Scientist: The target is a Zn(2)-C6 fungal-type domain-containing protein from Agaricomycetes incertae sedis, possibly just one domain of it: MLGYVGYDPRLEEVIVAHQGTDTSKLLPLLTDGDIILEPLNRKLFPGLDWRIAVHSGFAGTQARSAPGVLAAVQKAITKHKAKKVTVTGHSLGAAIGLLDAVFLPLHIPNITTRFVGYGLPRVGNQHFADHVDAAAALAVTHISNKKDVVPILPGRFLGFHHPSGEVHIDEPGAWLACPGQDNPSAKCTVGDVRNVFVGNGTDHDGPYDGIEMGCSS

The starting binder is this nanobody: QVQLQESGGGLVQAGGSLRLSCAASGRTFSIFIMGWFRQAPGTEREFVAAILWGFGETYYADSVKGRFTISIDKAKNTVYLQMNSLKPEDTAVYYCAAKDLRGRNFKYDYWGQGTQVTVSS

Predicted structure:
Amino acid sequence: MLGYVGYDPRLEEVIVAHQGTDTSKLLPLLTDGDIILEPLNRKLFPGLDWRIAVHSGFAGTQARSAPGVLAAVQKAITKHKAKKVTVTGHSLGAAIGLLDAVFLPLHIPNITTRFVGYGLPRVGNQHFADHVDAAAALAVTHISNKKDVVPILPGRFLGFHHPSGEVHIDEPGAWLACPGQDNPSAKCTVGDVRNVFVGNGTDHDGPYDGIEMGCSS
Amino acid sequence: QVQLQESGGGLVQAGGSLRLSCAASGRTFSIFIMGWFRQAPGTEREFVAAILWGFGETYYADSVKGRFTISIDKAKNTVYLQMNSLKPEDTAVYYCAAKDLRGRNFKYDYWGQGTQVTVSS
Repeated sequence: MLGYVGYDPRLEEVIVAHQGTDTSKLLPLLTDGDIILEPLNRKLFPGLDWRIAVHSGFAGTQARSAPGVLAAVQKAITKHKAKKVTVTGHSLGAAIGLLDAVFLPLHIPNITTRFVGYGLPRVGNQHFADHVDAAAALAVTHISNKKDVVPILPGRFLGFHHPSGEVHIDEPGAWLACPGQDNPSAKCTVGDVRNVFVGNGTDHDGPYDGIEMGCSS
Repeated sequence: QVQLQESGGGLVQAGGSLRLSCAASGRTFSIFIMGWFRQAPGTEREFVAAILWGFGETYYADSVKGRFTISIDKAKNTVYLQMNSLKPEDTAVYYCAAKDLRGRNFKYDYWGQGTQVTVSS
């Protein structure tokens, strides 16, 4: 998975971007019969509710990159005197990015973090989703495109839940705000993509505002 | 290369039962939807049932819901269609099909040769 940390002088923000073509690595993690919710690492996520649990594969992947991401973000903040961090990603990168967005404010004082994820799968349990919604230093947007199957996986019956902040792109291409967690409206991903059998996997790569992601790596 | 081979078709009286099998080979199917379709003479091929390989979540056409059951034996790489309470309207060639979830369109990419089911009144 490719990622970088940089500074955007127009936004006056540090940018953490998780970009890559890891869709072939994501779907097995979402459809394998051995999906496991695991408690957060208390060194990486100090002081959070012990009942918070996340997808073990996402937790492991984030843990491997966390020291490097933290060091790079701290360096960029010091160099540019930045107070804002934007974390963005697509697919697996969105899942890892959401964990980074929760992680970074816990280790860097006086920053605010904005997360923008595209094709975000469900990352953790109800306690995780509630924590994300309640975190004052974190603003989350996650974009679901048309009939993409990824945002409805893993299923809620497995204990997985989305945080609030969904924006759903309908078939005509309109971007619709979806209040609350796992909004069941037909205008939001849960109601629009009632199950994987009626979904369209090609919608996962976009377009998002005219831009395709993850195709032709 | 994916290969699908149906078996278990035949002649059965109305109200009877039949189980179709679809042996799948050529790759792992963990991210696949496996499906059954049918086609009677002079009609378009119609969806019957589908199952997600990994978790076994199922989906049925309204015309067969409650009468047909799709299932998987992962150890044998085999998909089954148990057909109960058969009606003459169920007479068709039944096809096994497979679809990859990754970045592909809605169309099922792989098809078997079909097996004839005939339900006599």

With each chain numbered sequentially, not by an antibody scheme, how does it sit?

Colleague: Every structure and binding outcome here is computed, and none is measured. The binder's I33 in CDR1 and A50, L52, E57 and Y59 in CDR2 gather around target F197, with I33 also reaching V196 and F106 of CDR3 meeting V198. Binder I31, L101 and R102 cover target L27, and binder F55 lies against target T31, D32, G33, I35 and L158.

Scientist: The first mutant combines E57D and L101R, where the binder touches target F197 and L27, respectively. Does the pair weaken or strengthen binding?

Colleague: It greatly weakens predicted binding, so the starting design remains our reference, the best so far. The mutant has no reliable placement. A charge beside hydrophobic L27 may be costly, as may a shorter reach toward F197, but the effects can't be separated.

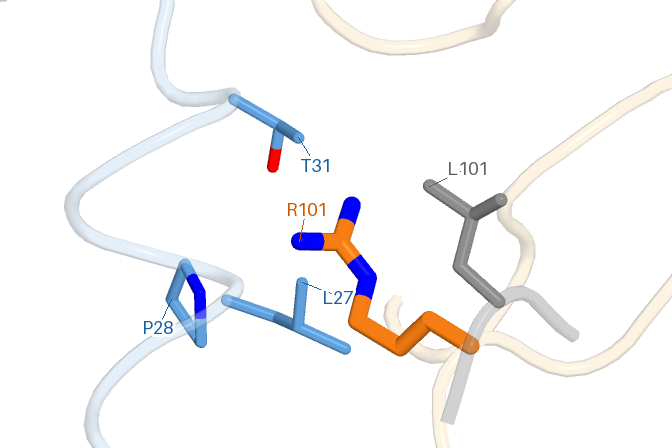
L101R overlaid on the earlier pose near target L27, P28 and T31, with the old side chain gray, the new one orange and target residues blue. Only one of the repeated predictions is pictured each time, with dashes for its possible hydrogen bonds; only those that persist from model to model count as bonds in the text.

Scientist: Binder T58 grazes target F197, while Y59 rests against it. Are T58K and Y59S likely to reinforce the interaction?

Colleague: Yes, it's predicted to be greatly reinforced, and this mutant becomes the reference. K58 only grazes F197, S59 keeps its contact, and binder L52 loses touch with that ring. A smaller residue at 59 may let F197 settle better, though this pair alone can't assign credit.

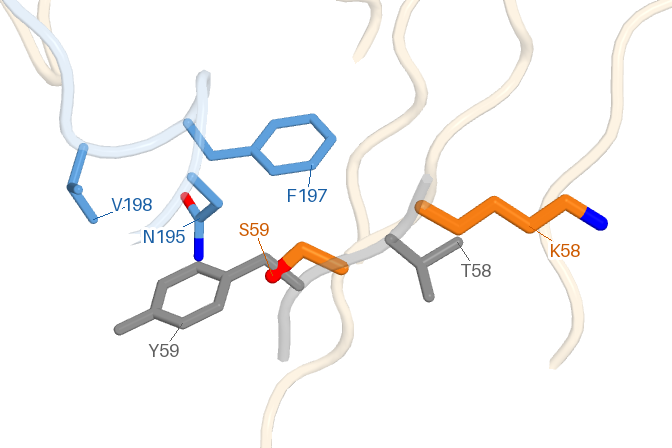
Y59S and T58K with target N195, F197 and V198.

Scientist: S59Y restores tyrosine where serine meets target F197, leaving K58 in place. How does that alter the interaction?

Colleague: The predicted interaction is diminished, so S59 stays. Tyrosine touches F197, and binder L52 regains its contact there, so added contact needn't mean a better fit. This isolates a benefit from serine, perhaps because a bulky ring crowds the site.

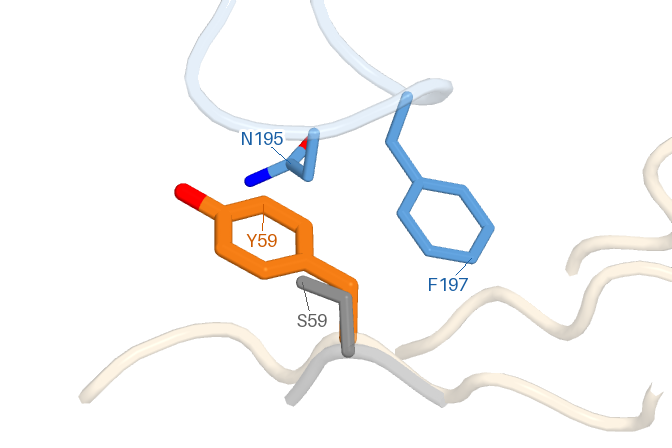
S59Y with target N195 and F197.

Scientist: Binder I31 lies against target L27 and P28, and binder L101 against L27. Is I31D with L101W an upgrade over the reference?

Colleague: No, it's a large predicted downgrade, with no dependable bound arrangement. Aspartate may be poorly accommodated on this nonpolar patch, or tryptophan may be too big.

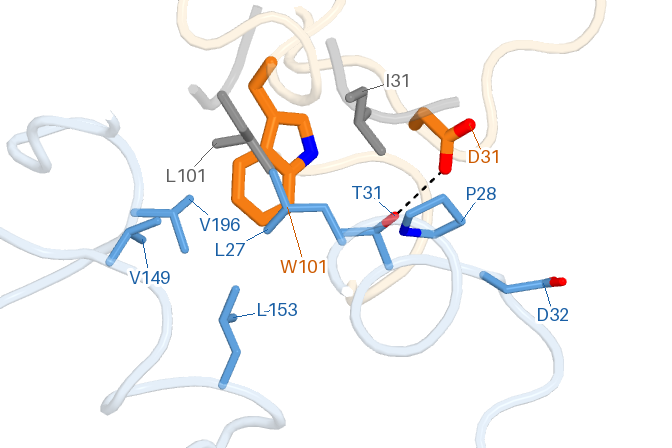
L101W and I31D with target residues including L27, P28, T31 and V196.

Scientist: In the reference, binder F55 touches target T31 and L158 and shares a backbone hydrogen bond with T31. Does F55Y weaken or strengthen binding?

Colleague: It strengthens modelled binding and is carried forward. Tyrosine keeps those interactions and also reaches target I35 and F157. The gain plausibly comes from broader packing of the ring, since no hydrogen bond appears for the new hydroxyl.

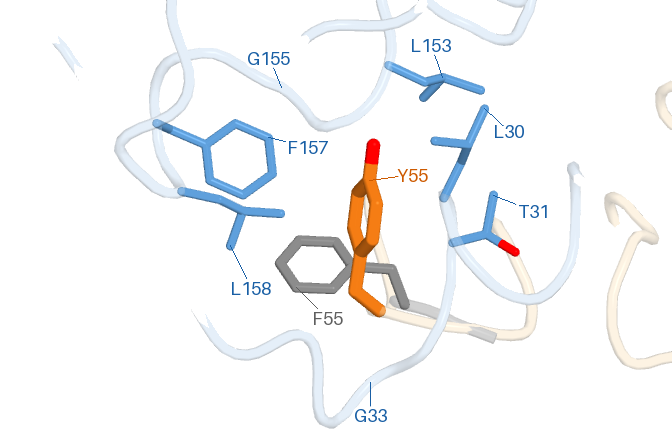
F55Y with target residues including T31, G33, F157 and L158.

Scientist: Binder G103 makes a backbone hydrogen bond with target G201, while binder Y108 has no lasting target contact. Are G103N and Y108F likely to reinforce the interaction?

Colleague: No, it's expected to be undermined, and neither is kept. N103 preserves the bond, and F108 still makes no steady contact, so the contacts don't explain the loss.

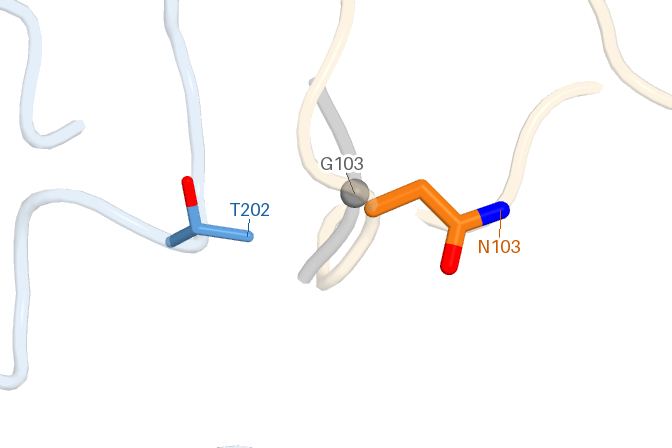
G103N with target T202.

Scientist: Take G103H alone, at that same backbone link to target G201. How does it alter the interaction?

Colleague: The computed interaction is diminished, so glycine stays. Yet the bond survives, and binder N105 gains a backbone hydrogen bond with target G199. Both mutants at 103 fit the idea that this loop prefers glycine's small size or flexibility, though that is an inference.

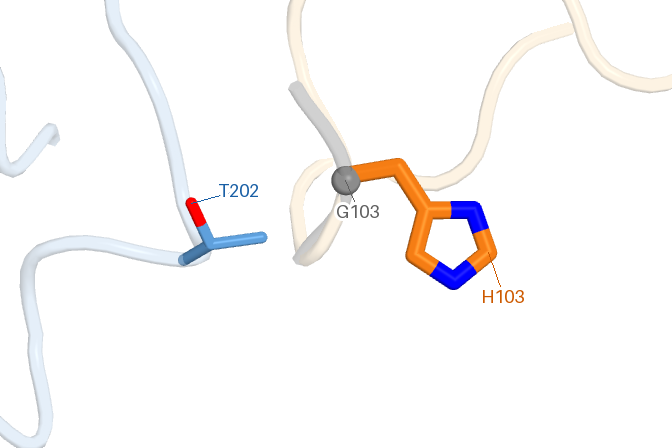
G103H with target T202.

Scientist: Binder I33 and S59 both sit against target F197. Is I33V with S59L an upgrade?

Colleague: No, it's predicted to be a sideways move, and the reference stands. Both new residues touch F197, and binder E57 picks up target F157. The site may tolerate these aliphatic side chains, or their effects may cancel.

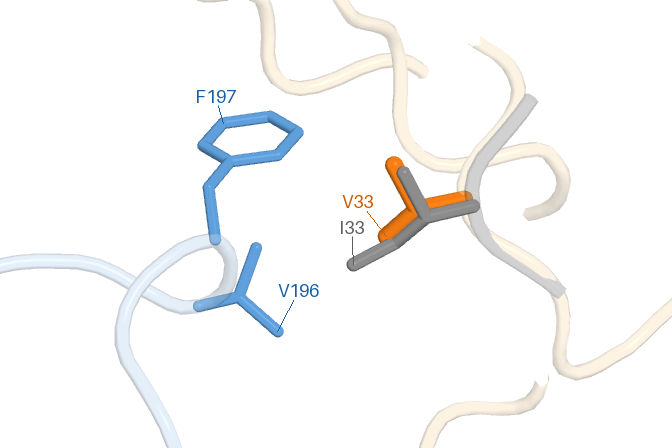
I33V with target V196 and F197.

Scientist: Binder E57 meets target F197, and binder L101 now touches target L27 and V196. Do E57M and L101T weaken or strengthen binding?

Colleague: They sharply weaken predicted binding and are dropped. No trustworthy pose emerges. Threonine may be too short and polar to replace leucine between those hydrophobic residues, but losing the glutamate could matter too.

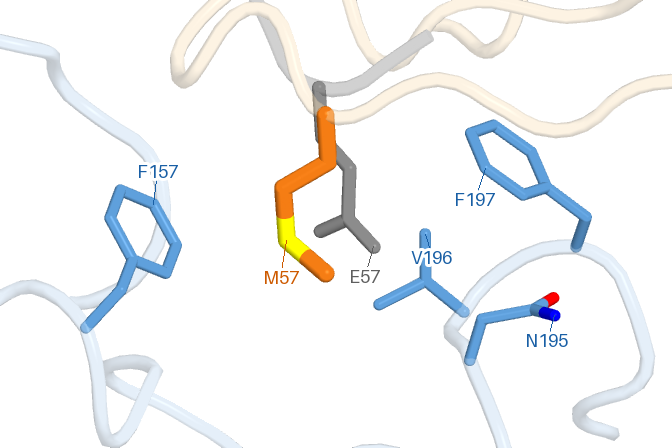
E57M with target F157, N195, V196 and F197.

Scientist: Binder A50 abuts target F197, while binder R104 skims target G199, N200 and T202. Are A50T and R104M likely to reinforce the interaction?

Colleague: No, the prediction is that it's badly undermined. T50 still meets F197, binder L52 joins it there, and M104 brushes only N200. Branched threonine might crowd F197, or methionine might suit the polar surroundings of 104 poorly.

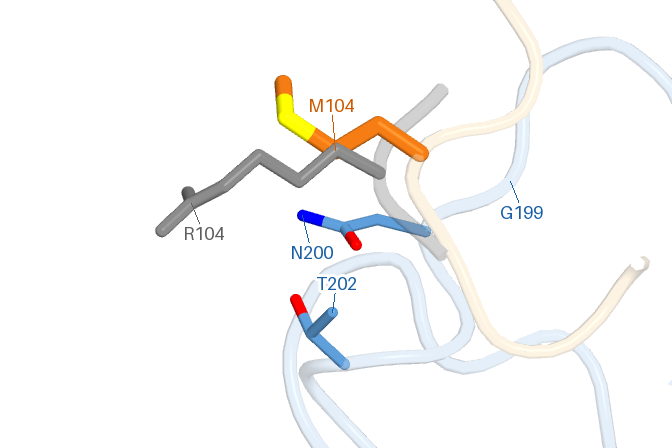
R104M with target G199, N200 and T202.

Scientist: Binder R102 lies along target T23, S24 and L27, with a backbone hydrogen bond to T202. How does R102H, together with R104K at that lightly touching position, alter the interaction?

Colleague: The modelled interaction is greatly diminished, so neither is adopted. H102 hydrogen-bonds to T23 but loses the arginine's packing and its bond to T202. Binder G103 also loses its bond to target G201, while K104 skims N200 and T202. Disrupted backbone pairing is a plausible cause, though neither substitution is isolated.

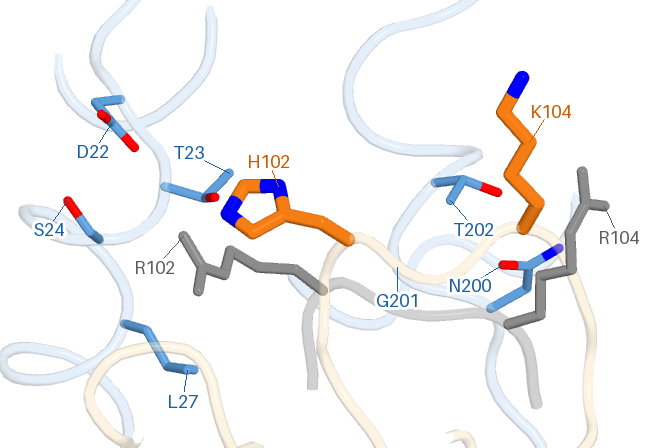
R102H and R104K with target residues including T23, S24, L27, G201 and T202.

Scientist: Binder G54 just brushes target T31, D32 and G33, and binder S59 contacts target F197. Is G54R with S59R an upgrade?

Colleague: No, it's a steep computed downgrade, and the binder can't be placed with confidence. A long, charged side chain may be hard to fit at either site.

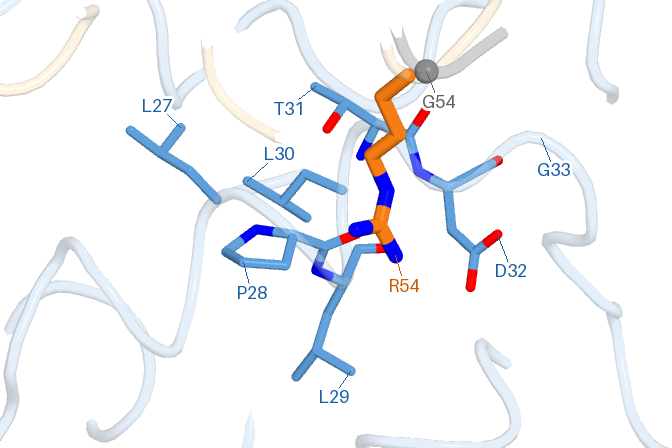
G54R overlaid on the earlier pose, with target L27 through G33.

Scientist: Binder K58 has only glancing contact with target F197, as does binder R104 with target G199, N200 and T202. Do K58T and R104Q weaken or strengthen binding?

Colleague: They strengthen predicted binding, making this the reference. T58 and Q104 keep the same faint contacts, which leaves the gain unexplained. Less positive charge might help, but neither substitution earns the credit alone. Position 58 is now back to its starting threonine.

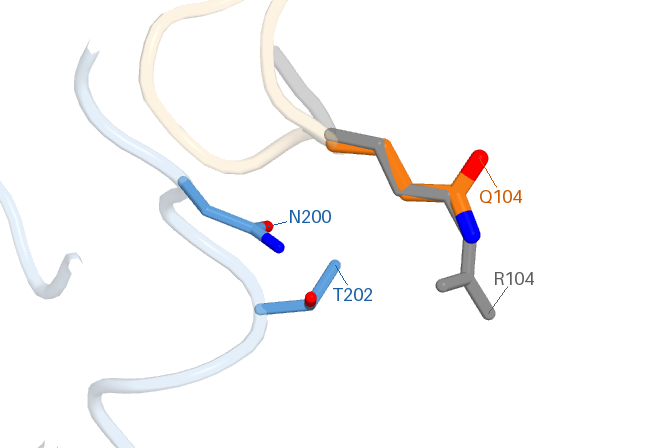
R104Q with target N200 and T202.

Scientist: G54L alone replaces the glycine skirting target T31, D32 and G33. Is it likely to reinforce the interaction?

Colleague: No, it's expected to be severely undermined, and no convincing pose remains. Here the loss belongs to position 54 alone. There may be no room for a side chain, or the loop may need a backbone shape that glycine adopts most easily.

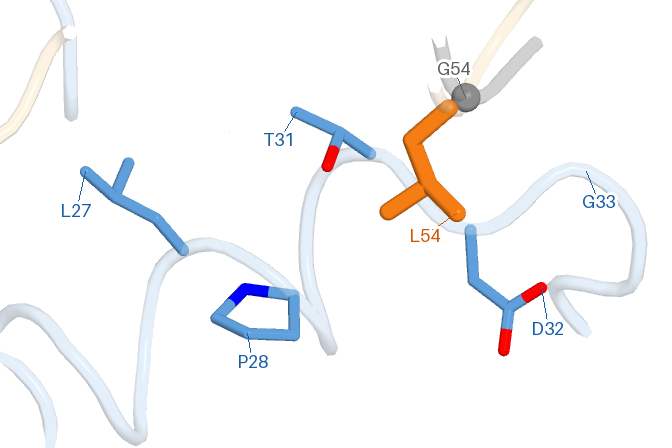
G54L overlaid on the earlier pose, with target L27, P28, T31, D32 and G33.

Scientist: Beside that glycine, binder Y55 contacts target T31, I35, F157 and L158 and bonds to the T31 backbone. How do G54S and Y55M alter the interaction?

Colleague: The predicted interaction is much diminished. S54 touches T31 and hydrogen-bonds to its backbone, but M55 retains only L158 and loses the backbone bond. Binder L52 trades target T31 for V196, and binder R102 gains target S24. The new contacts apparently can't make up for losing the ring, the glycine or both.

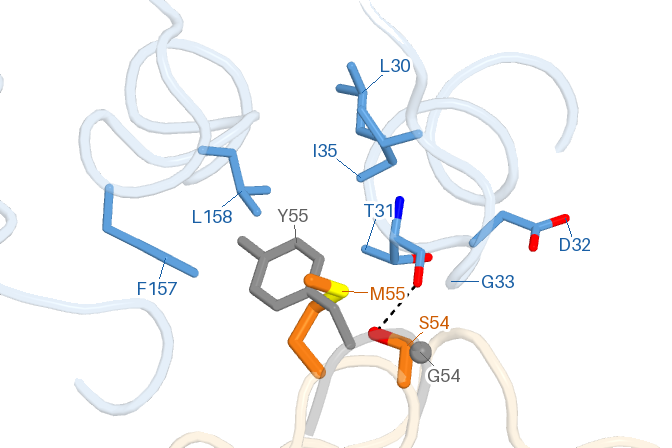
Y55M and G54S with target residues including T31, I35, F157 and L158.

Scientist: Which design comes out best overall?

Colleague: The one carrying F55Y, Y59S and R104Q. It's predicted to bind far better than the start, with a confidently modelled interface: QVQLQESGGGLVQAGGSLRLSCAASGRTFSIFIMGWFRQAPGTEREFVAAILWGYGETSYADSVKGRFTISIDKAKNTVYLQMNSLKPEDTAVYYCAAKDLRGQNFKYDYWGQGTQVTVSS

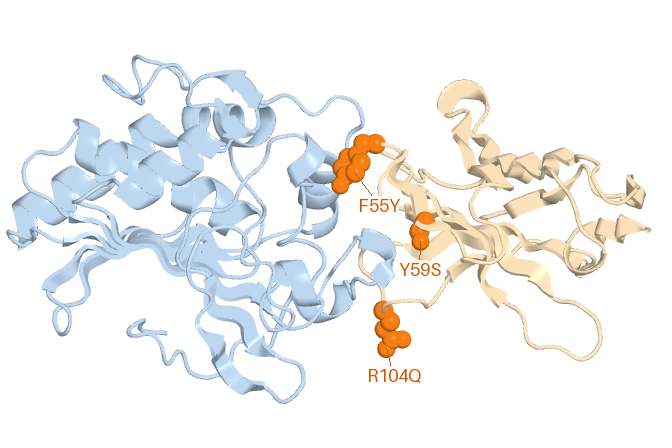
The whole final complex, with the target pale blue, the binder pale orange and the side chains that differ from the start as orange spheres.

Scientist: So what does this target want from a binder?

Colleague: The predictions favor close, uncrowded packing around its hydrophobic residues. Binder I33, A50, E57 and S59 surround target F197, with binder F106 on neighboring V198. Serine beats tyrosine at 59, although leucine is tolerated alongside I33V. At binder 55 they favor an aromatic ring, tyrosine over phenylalanine, spanning target T31, I35, F157 and L158.

They also favor keeping aliphatic I31 and L101 and the long R102 side chain against target L27, along with the backbone bonds from binder 55, 102 and 103 to target T31, T202 and G201, respectively. Glycine fares best at binder 54 and 103, and neutral, polar glutamine does well at 104 when paired with T58.

The clearest things to avoid are bulk at binder 54 and 103 and tyrosine at 59. Charge at 31, threonine at 50 and replacements of E57, L101 or R102 also look risky for predicted binding, though that evidence comes only from paired substitutions.